Scientist: The target is a putative zinc ribbon domain-containing protein from Chloroflexota.

Target sequence: MTSPAAPVCQSCAMPMTKTEEHGTQADGSVHDEYCTYCYQKGAFVTPDQTMESMADFISSMIPAEAIPEGSDAAATARQTLADLKRWQ

Starting nanobody, numbered sequentially: QVQLQESGGGLVQPGGSLRLSCAASGDISSFFLSGWYRQSPGKQRELVATIISTPGKDHVYSVKGRFTISRENAKNAWYLQMNSLKPEDTGVYYCHAFRLFGPESWGQGTQVTVSS

Computed backbone of the complex, before any changes:
């Protein structure tokens, strides 16, 4: 654990390790806290998104075989997202 | 786009072991999924193992207890340790990566043959 942790997008939790992964502010400058997939030119790409719909999207990307029987991947995603600035 | 290259495949006797490596051409720290699929003759490609990366914790899935997946972010690589190999494990093994919003990436595949 010798390297500093990359910042995570405060909308989707994606780590941002490269400048091009960061979103942009209205003037085109790098946004420190949101990724390019969530935030561009000063606005969220999907402004109507809820924490619940983001959690559903994240959990839907997990192969069904990888989800333990009886577990709730969407609930786990909601717990991760609840700590992010966009959803507070 | 990150390019993926598998290595470590080959011919092995039943009961033997192989360690497959997936080398990525760039930083893998942002990957949501880092995994392995295989395709046996006449069958559909199937998931073998994957790491699901979330902040602060990775979750691991493997189809068999004799297969173990691991990831080394500092080396831009992840691995599949396959023990107690059986003839039904024969197939082409592909490494697979997915960032949550980016395109998925696939390697070209490495042949694993388990035979006497």

Colleague: All structures and binding outcomes here are computed predictions rather than measurements.

Scientist: What does S30R do in the binder's CDR1?

Colleague: The variant underperforms badly in silico. Ser30 hydrogen-bonds to the target's Glu21, whereas with arginine no reliable pose emerges. A long, positive side chain may be unwelcome near the target's Lys18.

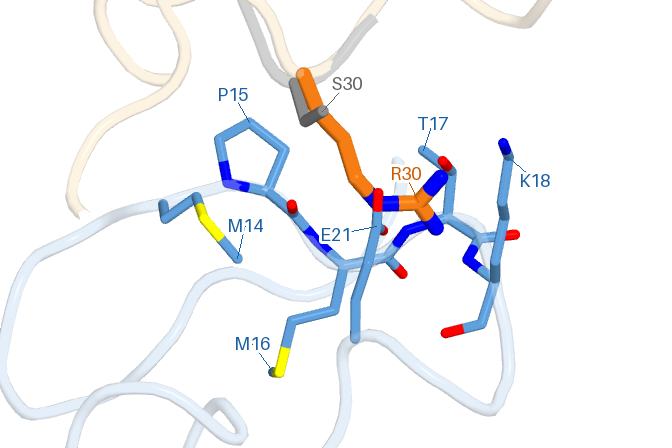
S30R laid onto the parent's pose near Thr17, Lys18 and Glu21, with the old side chain gray, the new one orange and target residues blue. Each close-up shows one of several predicted models, with close polar atoms joined by dashes; the discussion ignores those that don't recur across predictions.

Scientist: And F101L, in CDR3?

Colleague: The modelled interface deteriorates sharply. Phe101 lies against the target's Cys12, Tyr37, Cys38, Met54 and Phe57. Leucine keeps all but Cys38, while contacts shift elsewhere and the binder's Leu33 leaves the target's Pro63. A flat ring probably fits this site better than a branched chain.

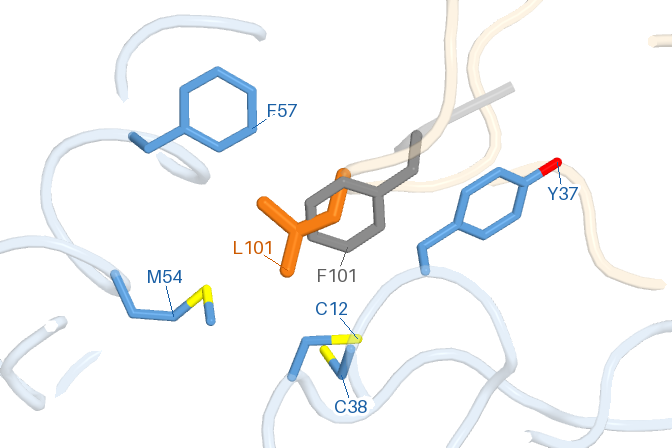
F101L with target Cys12, Tyr37, Cys38, Met54 and Phe57.

Scientist: What about F32W, in CDR1?

Colleague: It underperforms by a wide margin in silico. Phe32 nestles against the target's Ile58, Met61 and Ile62, but tryptophan leaves the binder's placement uncertain. Its double ring may be too large for that hydrophobic patch.

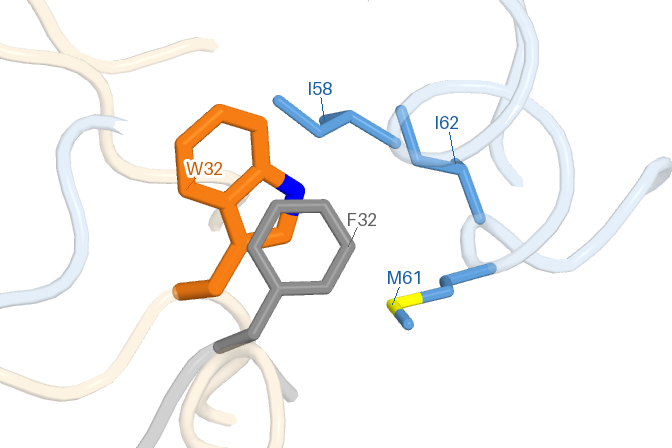
F32W with target Ile58, Met61 and Ile62.

Scientist: How does L100E fare in CDR3?

Colleague: The modelled interface deteriorates severely. Leu100 covers Phe57, Ile58 and Met61 on a target helix. Glutamate loses Phe57, and the binder's Leu33 loses its contact too. Placing a charge against nonpolar residues likely costs hydration without supplying a partner.

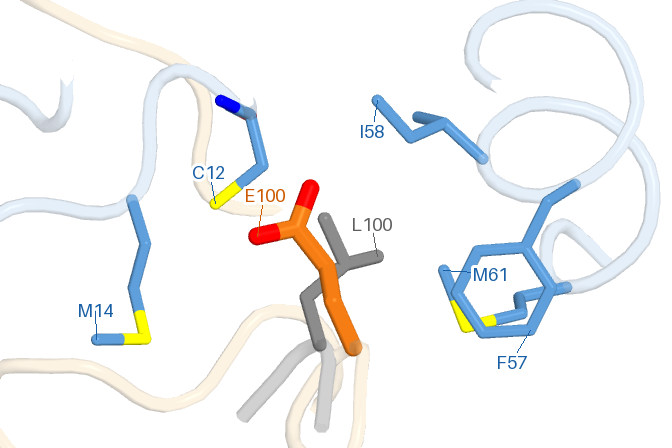
L100E with target residues including Phe57, Ile58 and Met61.

Scientist: What happens with I52Y, in CDR2?

Colleague: It performs about like the parent in silico, so isoleucine stays. Tyrosine retains the contact with the target's Ile62 and also reaches Ala66, while the binder's Leu47 picks up target Glu65. The added contacts bring no evident benefit.

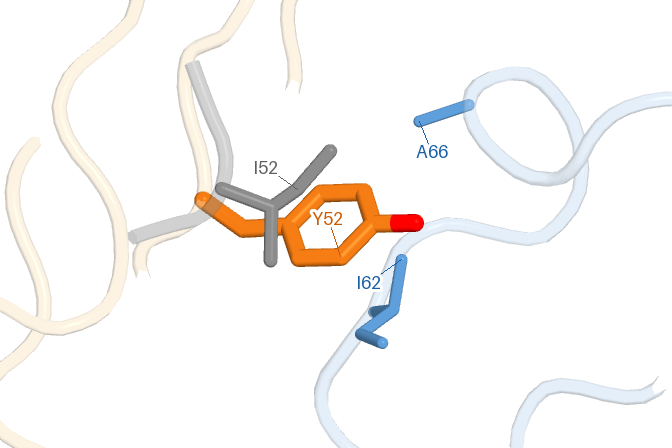
I52Y with target Ile62 and Ala66.

Scientist: And F98L, in CDR3?

Colleague: The modelled interface improves, and this variant becomes the parent. Both side chains rest on the target's Met61, so the contacts leave the gain unexplained. Perhaps the smaller residue is easier to accommodate.

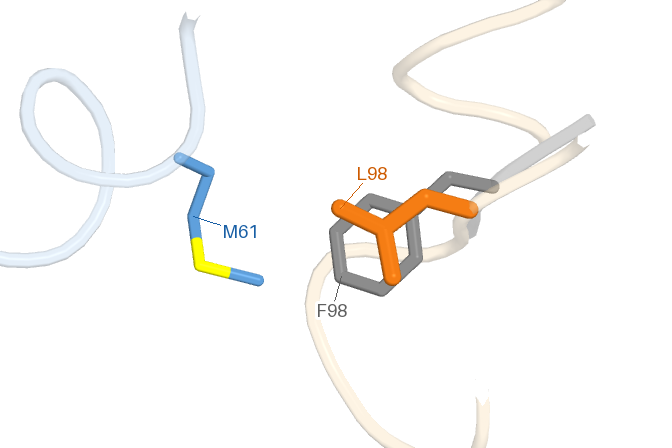
F98L with target Met61.

Scientist: What does L33A do in CDR1?

Colleague: That variant underperforms in silico. Leu33 leans on Pro63 in a target loop, and alanine makes no lasting contact. Although the binder's Leu100 gains target Phe57, that apparently cannot offset the lost hydrophobic packing.

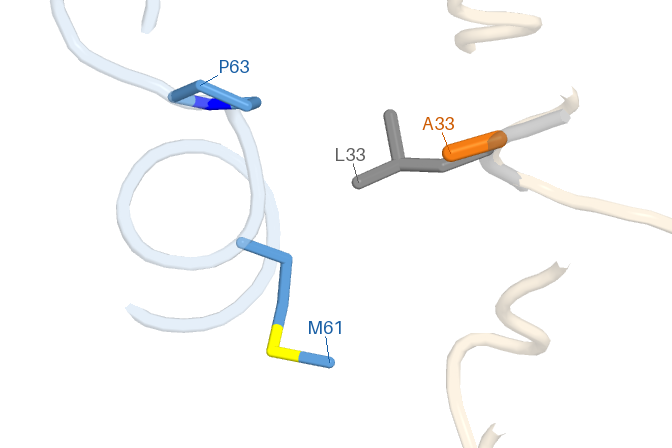
L33A with target Met61 and Pro63.

Scientist: And L33F at the same position?

Colleague: The modelled interface deteriorates greatly. Phenylalanine keeps the target's Pro63 and adds Met61 and Ile62, so touching more is no guarantee of fitting better. The ring may crowd a surface already occupied by the binder's Phe32.

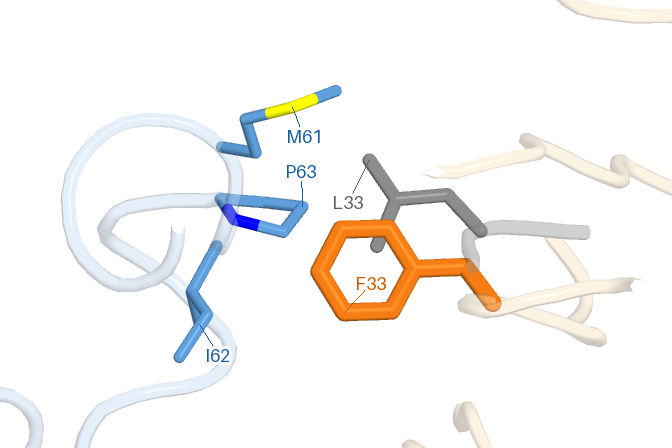
L33F with target Met61, Ile62 and Pro63.

Scientist: How about S30D?

Colleague: It outperforms the parent in silico and is carried forward alongside F98L. Serine's hydrogen bond to the target's Glu21 gives way to a salt bridge with target Lys18. Asp30 sits against the similarly charged Glu21, and the binder's Arg99 is now near Lys18, but the new ion pair seems to outweigh both repulsions.

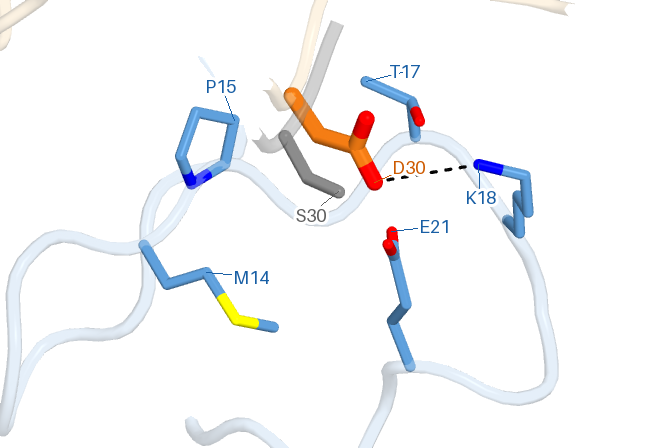
S30D with target residues including Thr17, Lys18 and Glu21.

Scientist: What comes of F32L?

Colleague: The modelled interface deteriorates. Of phenylalanine's target partners, leucine keeps Met61 but loses Ile58 and Ile62, and the binder's Asp30 loses its salt bridge. Leucine is probably too small to span the patch and steady CDR1.

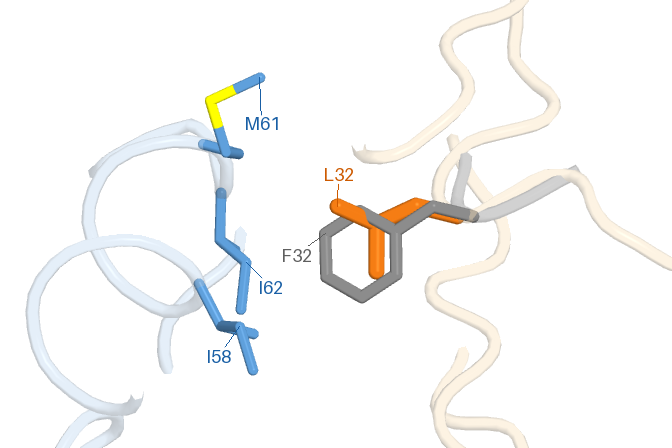
F32L with target Ile58, Met61 and Ile62.

Scientist: And G56R, in CDR2?

Colleague: The modelled interface holds level, and the replacement is not kept. Glycine has no consistent partner, while arginine touches the target's Gln79, hydrogen-bonds to its backbone and forms a salt bridge with Asp83. Such bonds may barely repay the cost of ordering and dehydrating a flexible side chain.

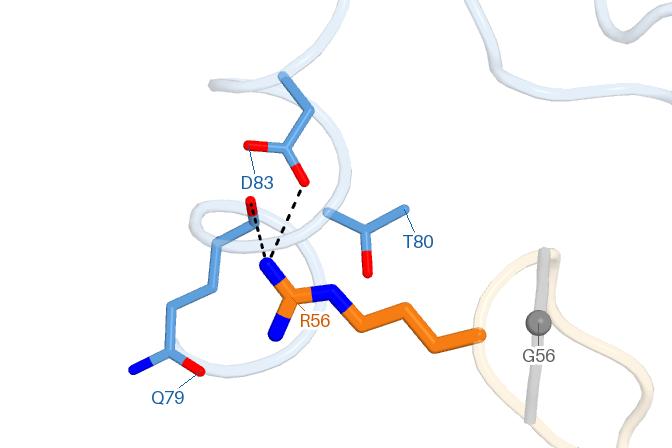
G56R with target Gln79, Thr80 and Asp83.

Scientist: What does L100A do?

Colleague: It underperforms heavily in silico. In this parent, Leu100 contacts the target's Met14, Ile58 and Met61, whereas alanine only grazes Phe57 and Met61. The binder also loses Asp27's hydrogen bond to target Thr17 and Asp30's salt bridge. Together with the glutamate result, this suggests the position needs nonpolar bulk.

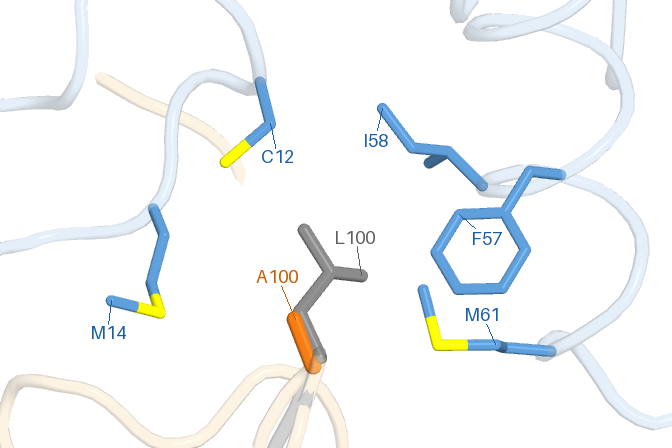
L100A with target residues including Met14, Phe57, Ile58 and Met61.

Scientist: And L98A?

Colleague: It matches the parent in silico, and leucine remains. Alanine only brushes the target's Met61, and the binder's Leu100 trades Met61 for Phe57. Close packing from position 98 seems dispensable, so the earlier gain may have come from removing the ring.

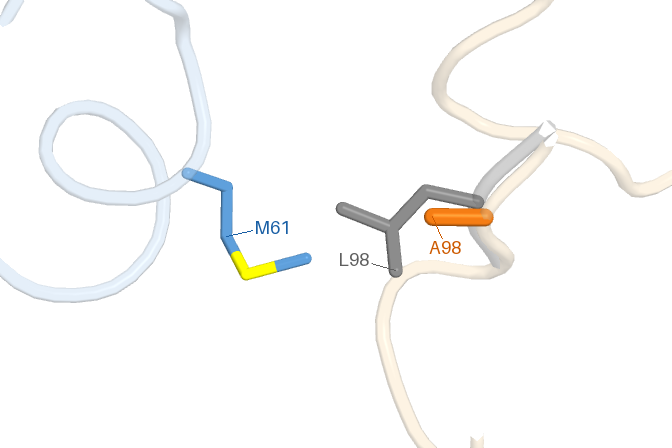
L98A with target Met61.

Scientist: How does F32Y fare?

Colleague: The modelled interface is essentially as good as before, and Phe32 stays. Tyrosine preserves contact with the target's Ile58, Met61 and Ile62 and adds a hydrogen bond to the Ile58 backbone. The single aromatic ring appears to matter more than the hydroxyl.

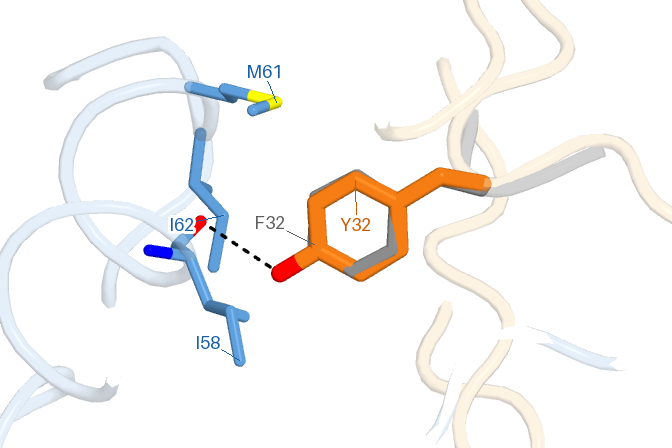
F32Y with target Ile58, Met61 and Ile62.

Scientist: What about R99E, in CDR3?

Colleague: It ties with the parent in silico and is not adopted. Arginine sits near the target's positive Lys18, and glutamate near its negative Glu21, so one repulsion plausibly replaces another. The binder's Leu100 also exchanges target Met14 and Met61 for Phe57.

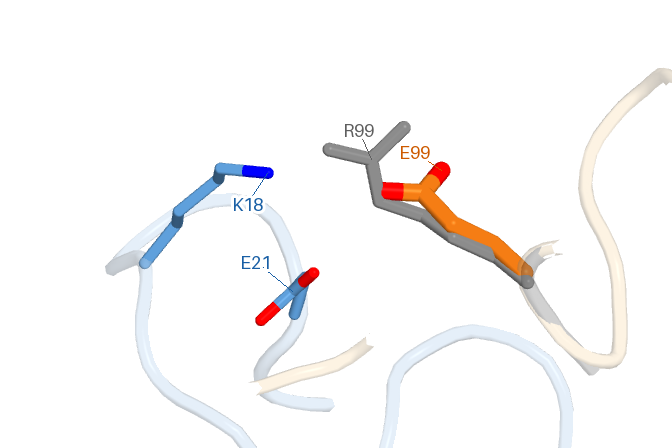
R99E with target Lys18 and Glu21.

Scientist: And D30Y?

Colleague: The modelled interface deteriorates steeply. Tyrosine lies against the target's Pro15 and Thr17 and hydrogen-bonds to Thr17, but forfeits the Lys18 salt bridge. Since arginine also fares poorly and serine is tolerated, this position seems to prefer a small residue, ideally an acidic one.

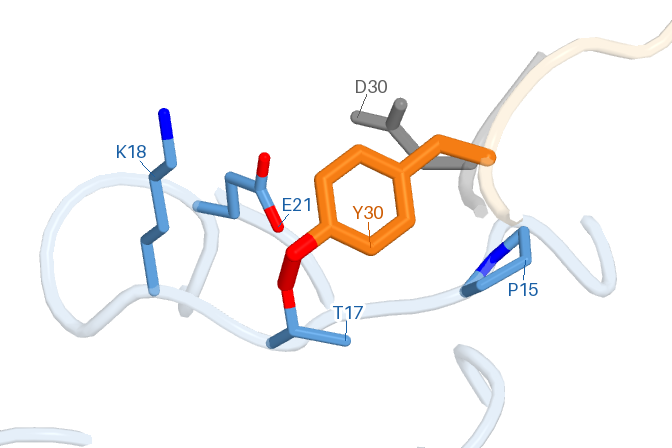
D30Y with target Pro15, Thr17, Lys18 and Glu21.

Scientist: What happens with S29F, in CDR1?

Colleague: The variant underperforms in silico. Serine skims the target's Pro15 and Thr17, while phenylalanine settles against Glu21. The binder's Asp30 takes over from Asp27 in bonding to Thr17 and loses its Lys18 salt bridge, and Arg99 gains a hydrogen bond to target Tyr37. The ring seems to push CDR1 into a less favorable arrangement.

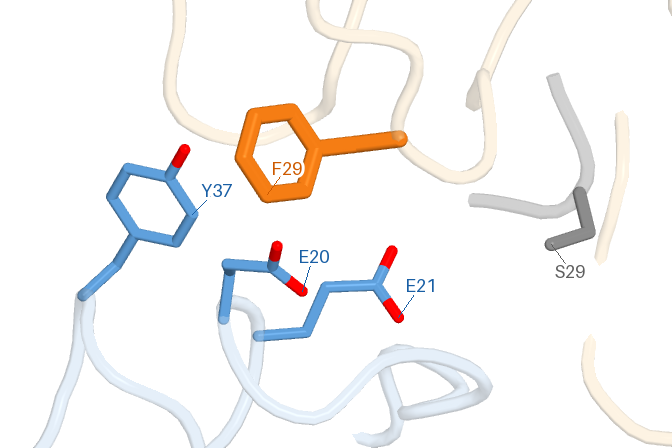
S29F with the parent laid onto the new pose, beside target Glu20, Glu21 and Tyr37.

Scientist: How about F101M?

Colleague: The modelled interface deteriorates. Methionine keeps the target's Cys12, Tyr37 and Phe57 and adds Met14, but the binder's Pro55 loses target Val8 and Ala13. As with leucine, hydrophobicity alone apparently cannot substitute for a ring among these aromatic neighbors.

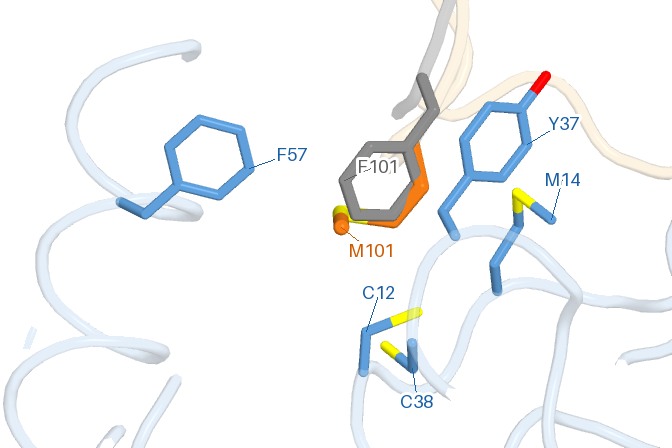
F101M with target Cys12, Met14, Tyr37, Cys38 and Phe57.

Scientist: And F101E?

Colleague: It underperforms drastically in silico. Where phenylalanine packs with the target's Cys12, Tyr37 and Phe57, glutamate yields no dependable pose. Removing the ring and introducing a charge probably undoes an anchor.

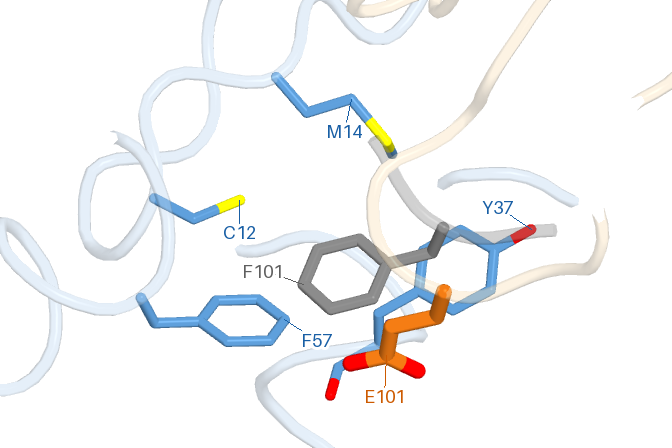
F101E with target Cys12, Met14, Tyr37 and Phe57.

Scientist: Which design comes out best overall?

Colleague: The one carrying F98L and S30D, which far outperforms the starting nanobody in silico and has a confidently predicted interface.

Its sequence is: QVQLQESGGGLVQPGGSLRLSCAASGDISDFFLSGWYRQSPGKQRELVATIISTPGKDHVYSVKGRFTISRENAKNAWYLQMNSLKPEDTGVYYCHALRLFGPESWGQGTQVTVSS

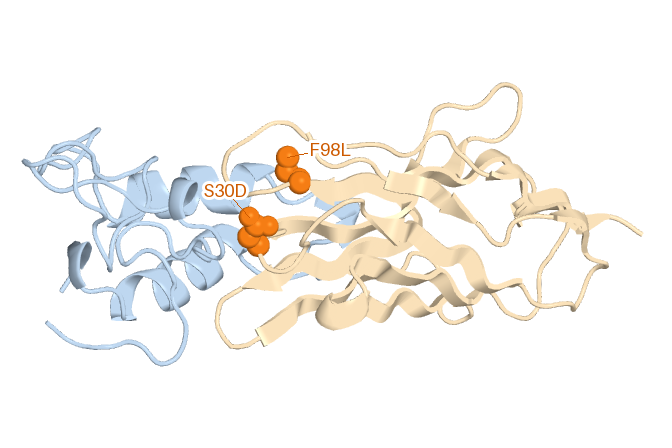
The whole final complex, with the target pale blue, the binder pale orange and the side chains that differ from the start as orange spheres.

Scientist: So what does this target want from a binder?

Colleague: The predictions favor closely fitted hydrophobic side chains. On the binder, that means phenylalanine at 101 against the target's Cys12, Tyr37 and Phe57, leucine at 100 against Met14, Ile58 and Met61, phenylalanine or tyrosine at 32 across Ile58, Met61 and Ile62, and leucine at 33 on Pro63. They also favor aspartate at 30 paired with the target's Lys18, and a modest aliphatic residue at 98.

They disfavor acidic residues at 100 and 101, smaller side chains at 32, 33 and 100, tryptophan at 32, and bulky replacements at 29, 30 and 33. Binder positions 52, 56 and 99 tolerate the replacements tried, but neither the extra contacts nor the charge reversal improves predicted binding.